# Reading the interface of a minibinder for NADPH azoreductase

The binder covers a mostly helical patch of NADPH azoreductase from Bacillota, where small alanines and a tyrosine lie between charged side chains. It has 89 residues and meets this surface with its second and third helices.

Target sequence: MSILFINGSPNKNGNTVRLTKKFLKDQEFKTLNLVDYKIYSYGQNFEDDQLDEVIEQMKKADTIVIGSPLYWHSMSGAIRNILDRFYGYVDESLLQGKDMYFVFQGYAPTKEQLAAGEYTMSRFAKLYGMNYKGMITE

Starting binder sequence: GAEELRRAGNTEEEVGRLEFLEGMIQHIRNDIAFDERELAAALASEPDNGKKIARIREDIRDMKDFLAWLIQRRDEFVPEAKEAALARN

Predicted complex (target, then binder):
């Protein structure tokens, strides 16, 4: 069973990564650092856009762990961009049956900030046919 | 709302937390309204699509539960914030 960690933090060795490693323990996983990918905003059309590369890696995994720091009361812009770019572009059956976890952490988050992030990500998972398994925080 | 807390002398951090809660509440209300329209349309045009109809109903129920939780958080937060501001003067 293959695990893909999509890291929405610009810090490849930061708290999001550390918490993800703690959650996954001894399990092997691949890491996709979104900071290394050129994924433009919805409505932008540039030849070097790499969204399809991210989608292909997601298709190969059985379990997807999406990690984001809490920035400006919400998920990182990198993760938000993925959500925006999926809508109307990615077929809703594409990720059918995969398990999804959300790693979400920041300095002194409010319960409301955490719940809002989980609301968004759980609905993303359901929309694309994934089994949302829960949020890992702190 | 936020004006109430500002009049009470609350900090911008406290006001911002209330604004976040009220924003989320409105967001969820809008999502529920959209899904209720989608449910009505599905019942009218594809009444035999039981999987789709059941999924929309489940989503609406889950959103209403979350909305209730958010409203409770706001209703608890406002008096706590006012009390804190009063204590600080």
């Amino acid at each position: 069973m293959s695990i893909l960690f999509i890291n929405g933090s610009p810090n490849k060795n930061g708290n999001t990564v550390r918490l993800t490693k703690k959650f996954l323990k001894d399990q092997e996983f691949k890491t996709l650092n979104l900071v290394d990918y050129k994924i433009y905003s919805y409505g932008q059309n540039f030849e070097d856009d790499q969204l399809d590369e991210v989608i292909e890696q997601m298709k190969k995994a059985d379990t997807i762990v999406i990690g984001s720091p809490l920035y400006w009361h919400s998920m990182s812009g990198a993760i938000r961009n993925i959500l925006d770019r999926f809508y109307g572009y990615v077929d809703e059956s594409l990720l059918q049956g995969k398990d999804m976890y959300f790693v979400f952490q920041g300095y002194a988050p409010t319960k409301e900030q955490l719940a809002a992030g989980e609301y968004t990500m759980s609905r993303f998972a359901k929309l694309y046919g994934m089994n949302y398994k829960g949020m890992i925080t702190e | 709302g936020a004006e109430e807390l500002r009049r009470a002398g609350n900090t911008e951090e406290e006001v911002g937390r209330l604004e976040f809660l009220e924003g989320m509440i409105q967001h969820i209300r809008n999502d529920i309204a959209f899904d209720e329209r989608e449910l009505a349309a599905a019942l009218a045009s594809e009444p035999d699509n039981g999987k789709k109809i059941a999924r929309i109903r489940e989503d609406i129920r889950d959103m209403k539960d979350f909305l209730a939780w958010l409203i409770q958080r706001r209703d608890e937060f406002v008096p706590e914030a006012k009390e804190a501001a009063l204590a600080r003067n």

All structures here are computed, and every effect on binding is a prediction rather than a measurement. Each step mutates the working design, the best binder so far, and is compared with it. His73 and residues numbered above 100 belong to the target; all others named are the binder's.

## Around target Tyr119

Step 1. What does Phe66→Arg do on helix 3?

Result: Predicted binding is reduced. Phe66 rests against Ala115 and Tyr119, while the arginine variant cannot be placed reliably. A charge probably suits this nonpolar spot poorly, and Phe66 stays.

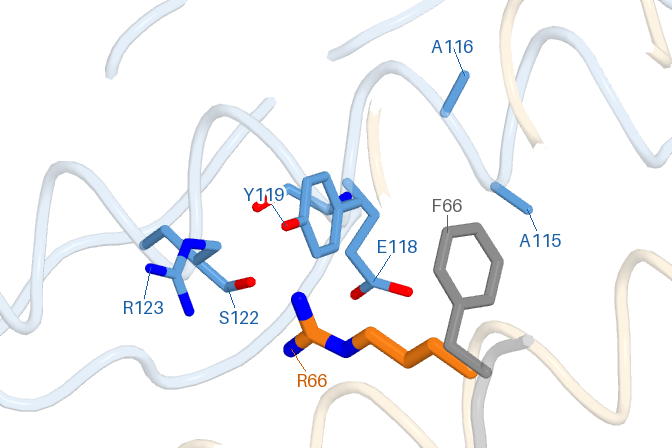
Phe66→Arg overlaid on the earlier pose near target Ala115 and Tyr119, with the old side chain gray, the new one orange and target residues blue. Only one of the repeated predictions is pictured each time, with dashes for its possible hydrogen bonds; the text goes by what most predictions agree on, which may be fewer bonds.

Step 2. How do Ile28→Arg and Met63→Ser fare together?

Result: The modelled interaction gets weaker, and the pair is dropped. Ile28 on helix 2 lies against Tyr119, and Met63 on helix 3 grazes Tyr119 and Arg123. The variant has no dependable pose, though lost hydrophobic surface at either position is a plausible cause.

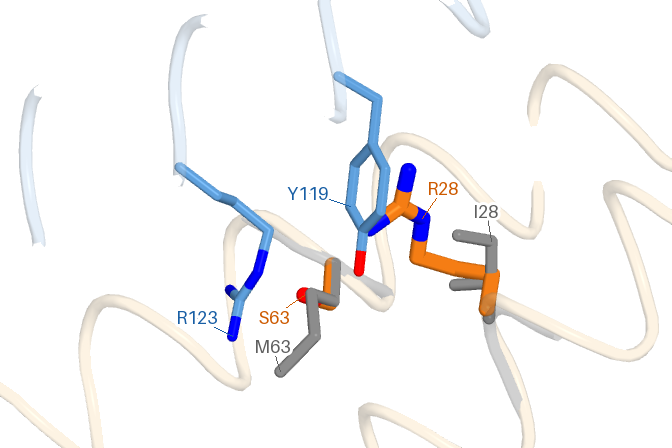
Ile28→Arg and Met63→Ser overlaid on the earlier pose, beside target Tyr119 and Arg123.

## The charged ends of the patch

Step 3. What follows from Leu21→Ile with Arg55→Ser?

Result: Predicted binding is greatly improved, and both mutations are kept. On helix 2, Ile21 touches Glu112 as leucine did. On helix 3, Arg55 had no lasting target contact, and Ser55 only brushes Lys126, whose salt bridge shifts from Asp62 to Glu58. Isoleucine's shape may fit better, or removing a positive charge near the lysine may help; this step cannot separate the two.

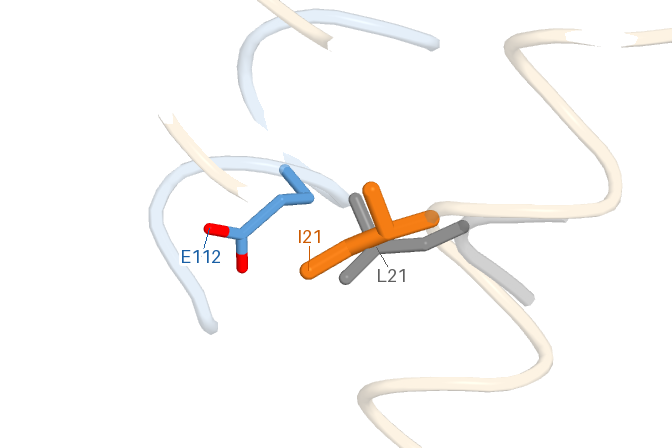
Leu21→Ile beside target Glu112.

Step 4. How does Arg17→His on helix 2 compare?

Result: Predicted binding is reduced, so Arg17 stays. Arginine touches Thr110 and forms a salt bridge with Glu112. Histidine, shorter and mostly neutral, touches both without the bridge, which likely explains the decline. Contacts also shift elsewhere: Glu58 loses its bridge to Lys126 while Asp31 gains one to Arg123.

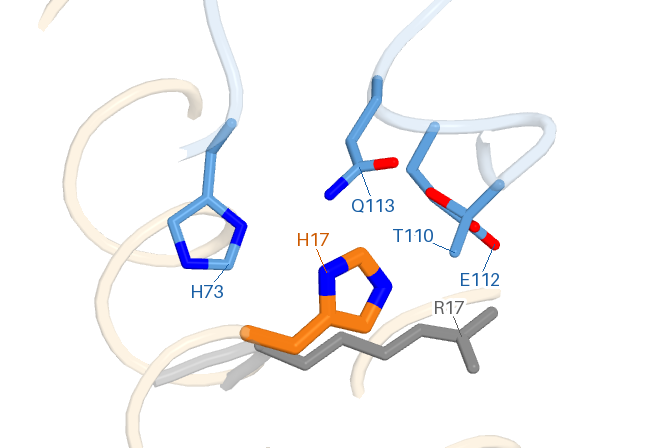
Arg17→His near target Thr110 and Glu112, with the old binder overlaid on the new pose.

Step 5. What happens with Arg73→Ser on helix 3?

Result: The modelled interaction gets stronger, and Ser73 joins the working design. Arg73 formed a salt bridge with Glu112 but sat near the equally positive Lys111. Serine nestles against Glu112 with a hydrogen bond, and Glu76 gains a bridge to Lys111. Relieving repulsion may be worth more here than the bridge given up.

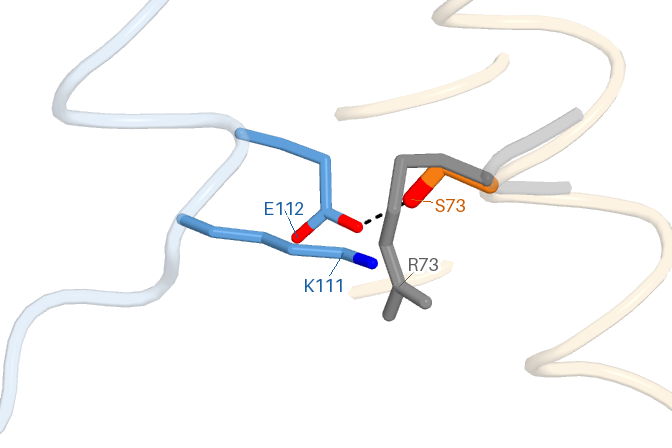
Arg73→Ser beside target Lys111 and Glu112.

Step 6. Where do Asp35→Ile and Trp69→His lead?

Result: Predicted binding is sharply reduced, and neither is kept. Asp35 on helix 2 pairs with Arg123, while Trp69 on helix 3 spreads over Lys111, Glu112 and Ala115. No trustworthy pose emerges for the variant. The missing charge, the smaller ring or both could be responsible.

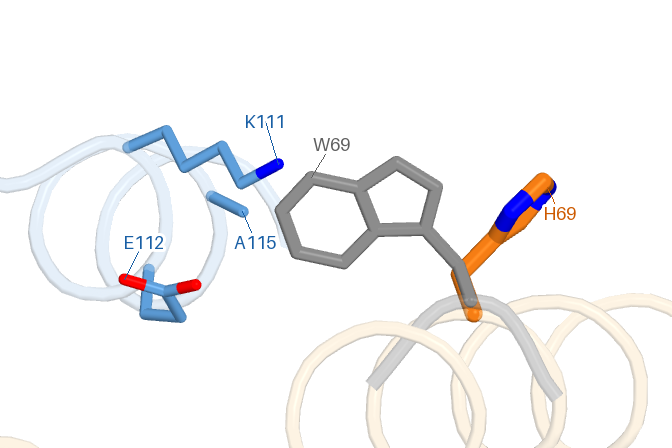
Trp69→His with target Lys111, Glu112 and Ala115.

Step 7. What is the effect of Ile28→Trp plus Glu58→Trp?

Result: The modelled interaction gets much weaker, so both are discarded. Trp28 still meets Tyr119, and Trp58 on helix 3 trades a salt bridge with Lys126 for simple packing. Phe20 and Met24 lose contact with Ala116, and Asp31 loses its hydrogen bond to Tyr119. The added bulk seems to displace helix 2, at a cost that new polar contacts from Asp59 and Asp62 do not repay.

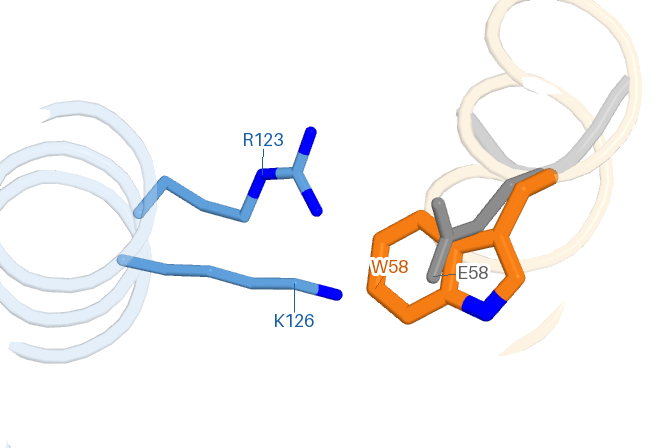
Glu58→Trp near target Arg123 and Lys126, with the old binder overlaid on the new pose.

Step 8. What comes of Ile21→Arg with Glu58→Phe?

Result: Predicted binding falls steeply, and the working design stands. Ile21 leans on Glu112 and Glu58 pairs with Lys126, but the variant's placement is uncertain. Phenylalanine cannot form a salt bridge, and an arginine near Glu112 is no guarantee of one.

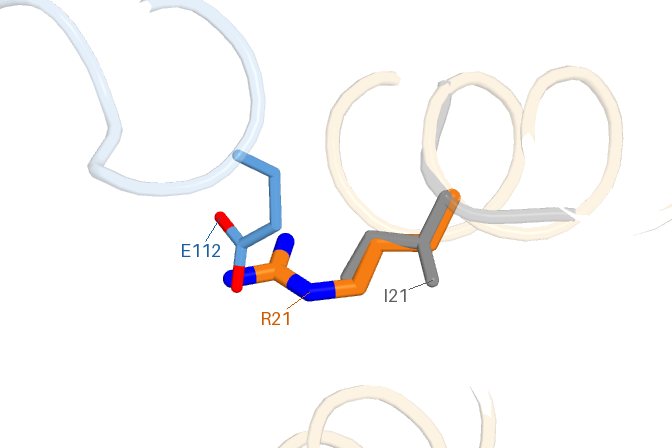
Ile21→Arg overlaid on the earlier pose, beside target Glu112.

Step 9. How does the design respond to Asp59→Ile on helix 3?

Result: The modelled interaction weakens, so Asp59 remains. The aspartate forms a salt bridge with Lys126, which isoleucine hardly reaches. Glu58 loses its own bridge too, suggesting that the neighbouring acids hold this lysine together.

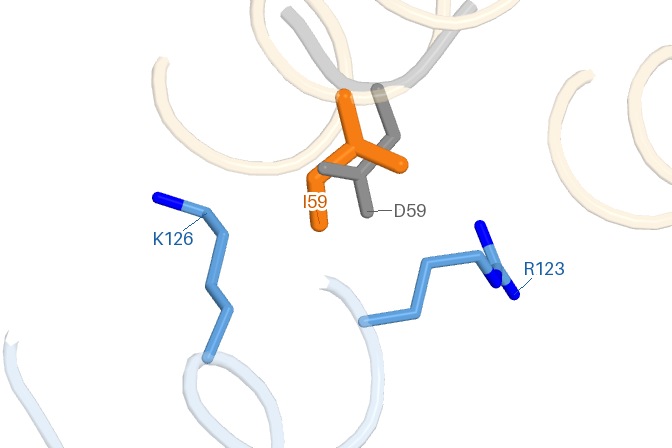
Asp59→Ile beside target Arg123 and Lys126.

## Along the helix from target Glu112 to Tyr119

Step 10. What if Ile21→Arg comes with Ile28→Leu?

Result: Predicted binding is greatly reduced, and both isoleucines stay. They lie against Glu112 and Tyr119 respectively, whereas the variant settles into no reliable arrangement. Arg21 is shared with step 8, which casts suspicion on it, although it is never tested alone.

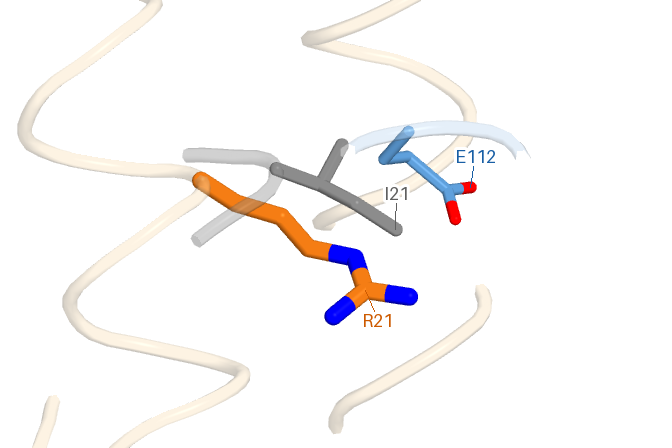
Ile21→Arg next to target Glu112.

Step 11. What do Phe66→Trp and Ser73→Trp do together?

Result: The modelled interaction becomes far weaker, and the pair is set aside. Phe66 covers Ala115 and Tyr119, and Ser73 hydrogen-bonds to Glu112. Larger rings may crowd either site, but the variant's pose is too uncertain to show this.

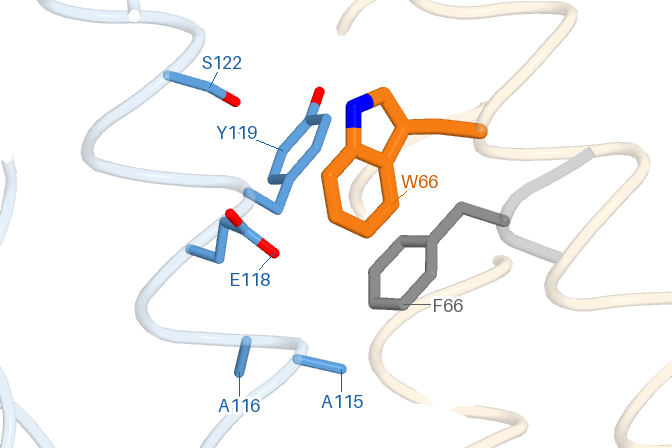
Phe66→Trp near target Ala115, Ala116 and Tyr119.

Step 12. How does Phe66→Ile fare alone?

Result: Predicted binding drops sharply, so Phe66 is retained. Isoleucine keeps the contact with Tyr119 but loses Ala115, while Leu70 picks up Glu112. Hydrophobicity alone appears insufficient: the position probably needs the reach and flat face of a phenyl ring.

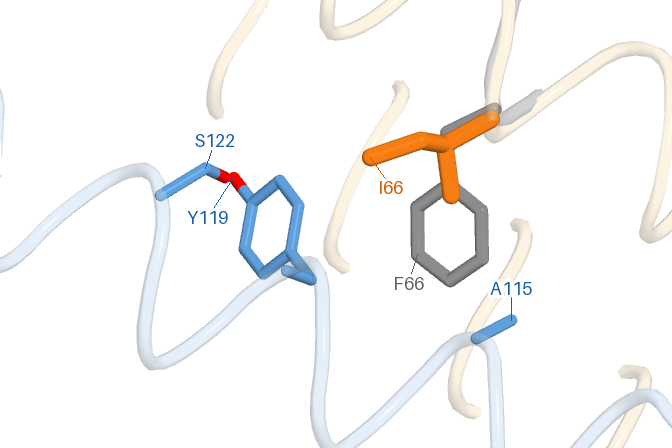
Phe66→Ile near target Ala115 and Tyr119, with the old binder overlaid on the new pose.

Step 13. What about Met24→Phe with Ile28→Val, a turn apart on helix 2?

Result: Predicted binding is improved, and both are carried forward. Met24 rested on Ala116, and Phe24 reaches Tyr119 as well. Val28 preserves isoleucine's contact with Tyr119, and Met63 now settles against Arg123. The smaller valine may leave room for the ring, though neither mutation can be credited alone.

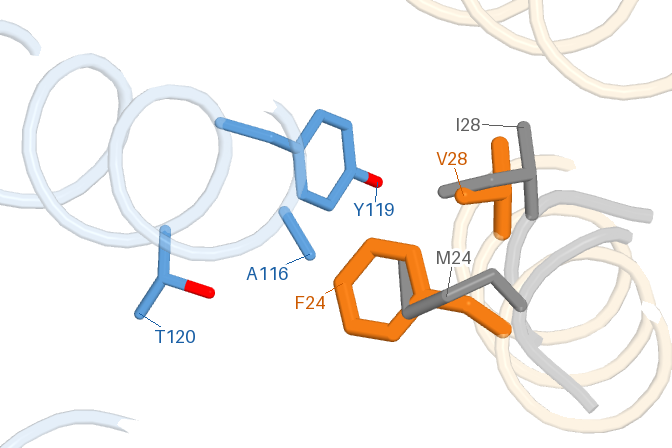
Met24→Phe and Ile28→Val with target Ala116, Tyr119 and Thr120.

Step 14. How do Ile21→Tyr and Val28→Ile play out?

Result: The modelled interaction gets much weaker, and neither is adopted. Tyr21 keeps the packing against Glu112 and adds a hydrogen bond, and Ile28 still meets Tyr119. Despite some gains elsewhere, Trp69 loses Lys111 and Glu112, and Met63 loses Tyr119. Extra bulk on helix 2 may disturb how helix 3 sits.

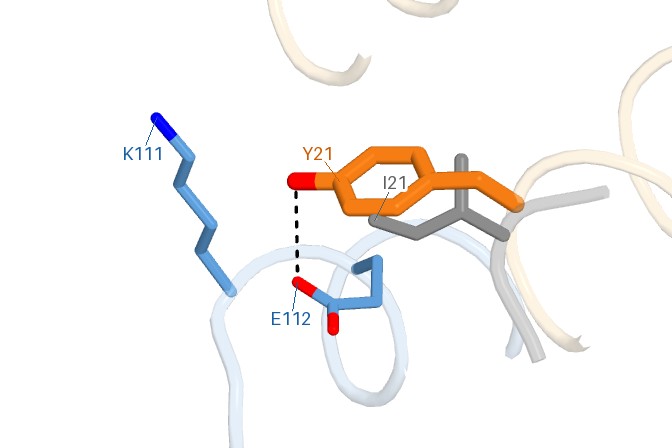
Ile21→Tyr beside target Lys111 and Glu112.

Step 15. What happens when Ile21→Leu accompanies Phe66→Met?

Result: Predicted binding is strongly reduced, leaving the working design as it was. Leu21 still touches Glu112, but Met66 only skims Ala115 and Tyr119, which phenylalanine covered. Phe24 gains Ala115, while Met63 loses its packing against Arg123 and Ser73 against Glu112. Losing the ring is a likely cause, as in step 12, though undoing part of step 3 may also matter.

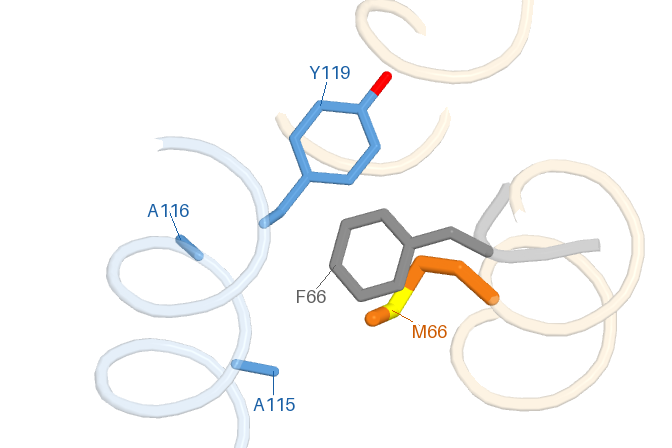
Phe66→Met near target Ala115, Ala116 and Tyr119.

Step 16. What does Ser73→Asn bring?

Result: The modelled interaction gets weaker, so Ser73 stays. Both side chains touch Glu112 and hydrogen-bond to it, and the contacts do not explain the difference.

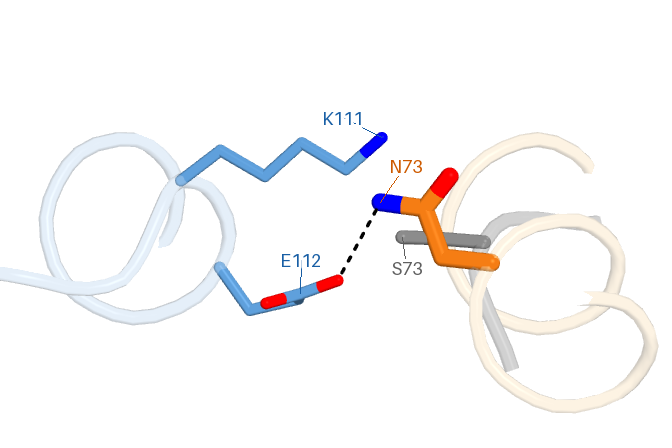
Ser73→Asn beside target Lys111 and Glu112.

## The whole interface

The best design of the series carries Leu21→Ile, Met24→Phe, Ile28→Val, Arg55→Ser and Arg73→Ser. Its interface is modelled with confidence, and its predicted binding is much improved over the start.

Final binder sequence: GAEELRRAGNTEEEVGRLEFIEGFIQHVRNDIAFDERELAAALASEPDNGKKIASIREDIRDMKDFLAWLIQSRDEFVPEAKEAALARN

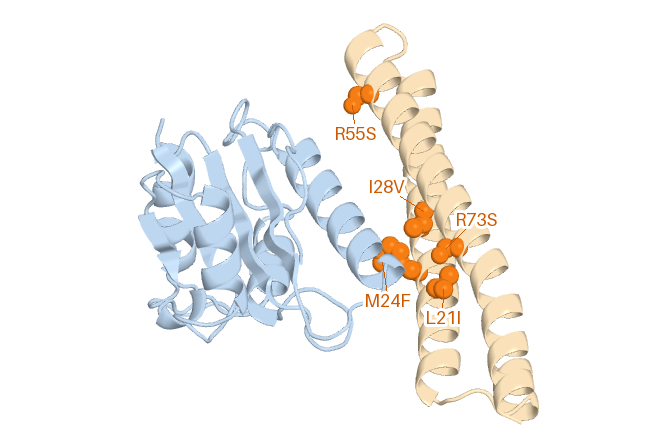
The final complex, with the target pale blue, the binder pale orange and side chains that differ from the start as orange spheres.

At the centre, the predictions favor closely fitted nonpolar side chains: Phe66 across Ala115 and Tyr119, and Phe24 with Val28 over Ala116 and Tyr119. Around them, Phe20 covers target His73, Glu112, Gln113 and Ala116, Trp69 spans Lys111, Glu112 and Ala115, Met63 meets Tyr119 and Arg123, and Asp31 hydrogen-bonds to Tyr119.

At the ends, they favor complementary charges, with Arg17 facing Glu112 and the acids Glu58 and Asp59 facing Lys126, along with isoleucine at 21 and a small, neutral serine at 73. They disfavor replacing Phe66, removing those salt bridges, or putting a positive charge beside Lys111. Very large side chains at 21 and 28 also look unfavorable, although that evidence comes only from paired mutations.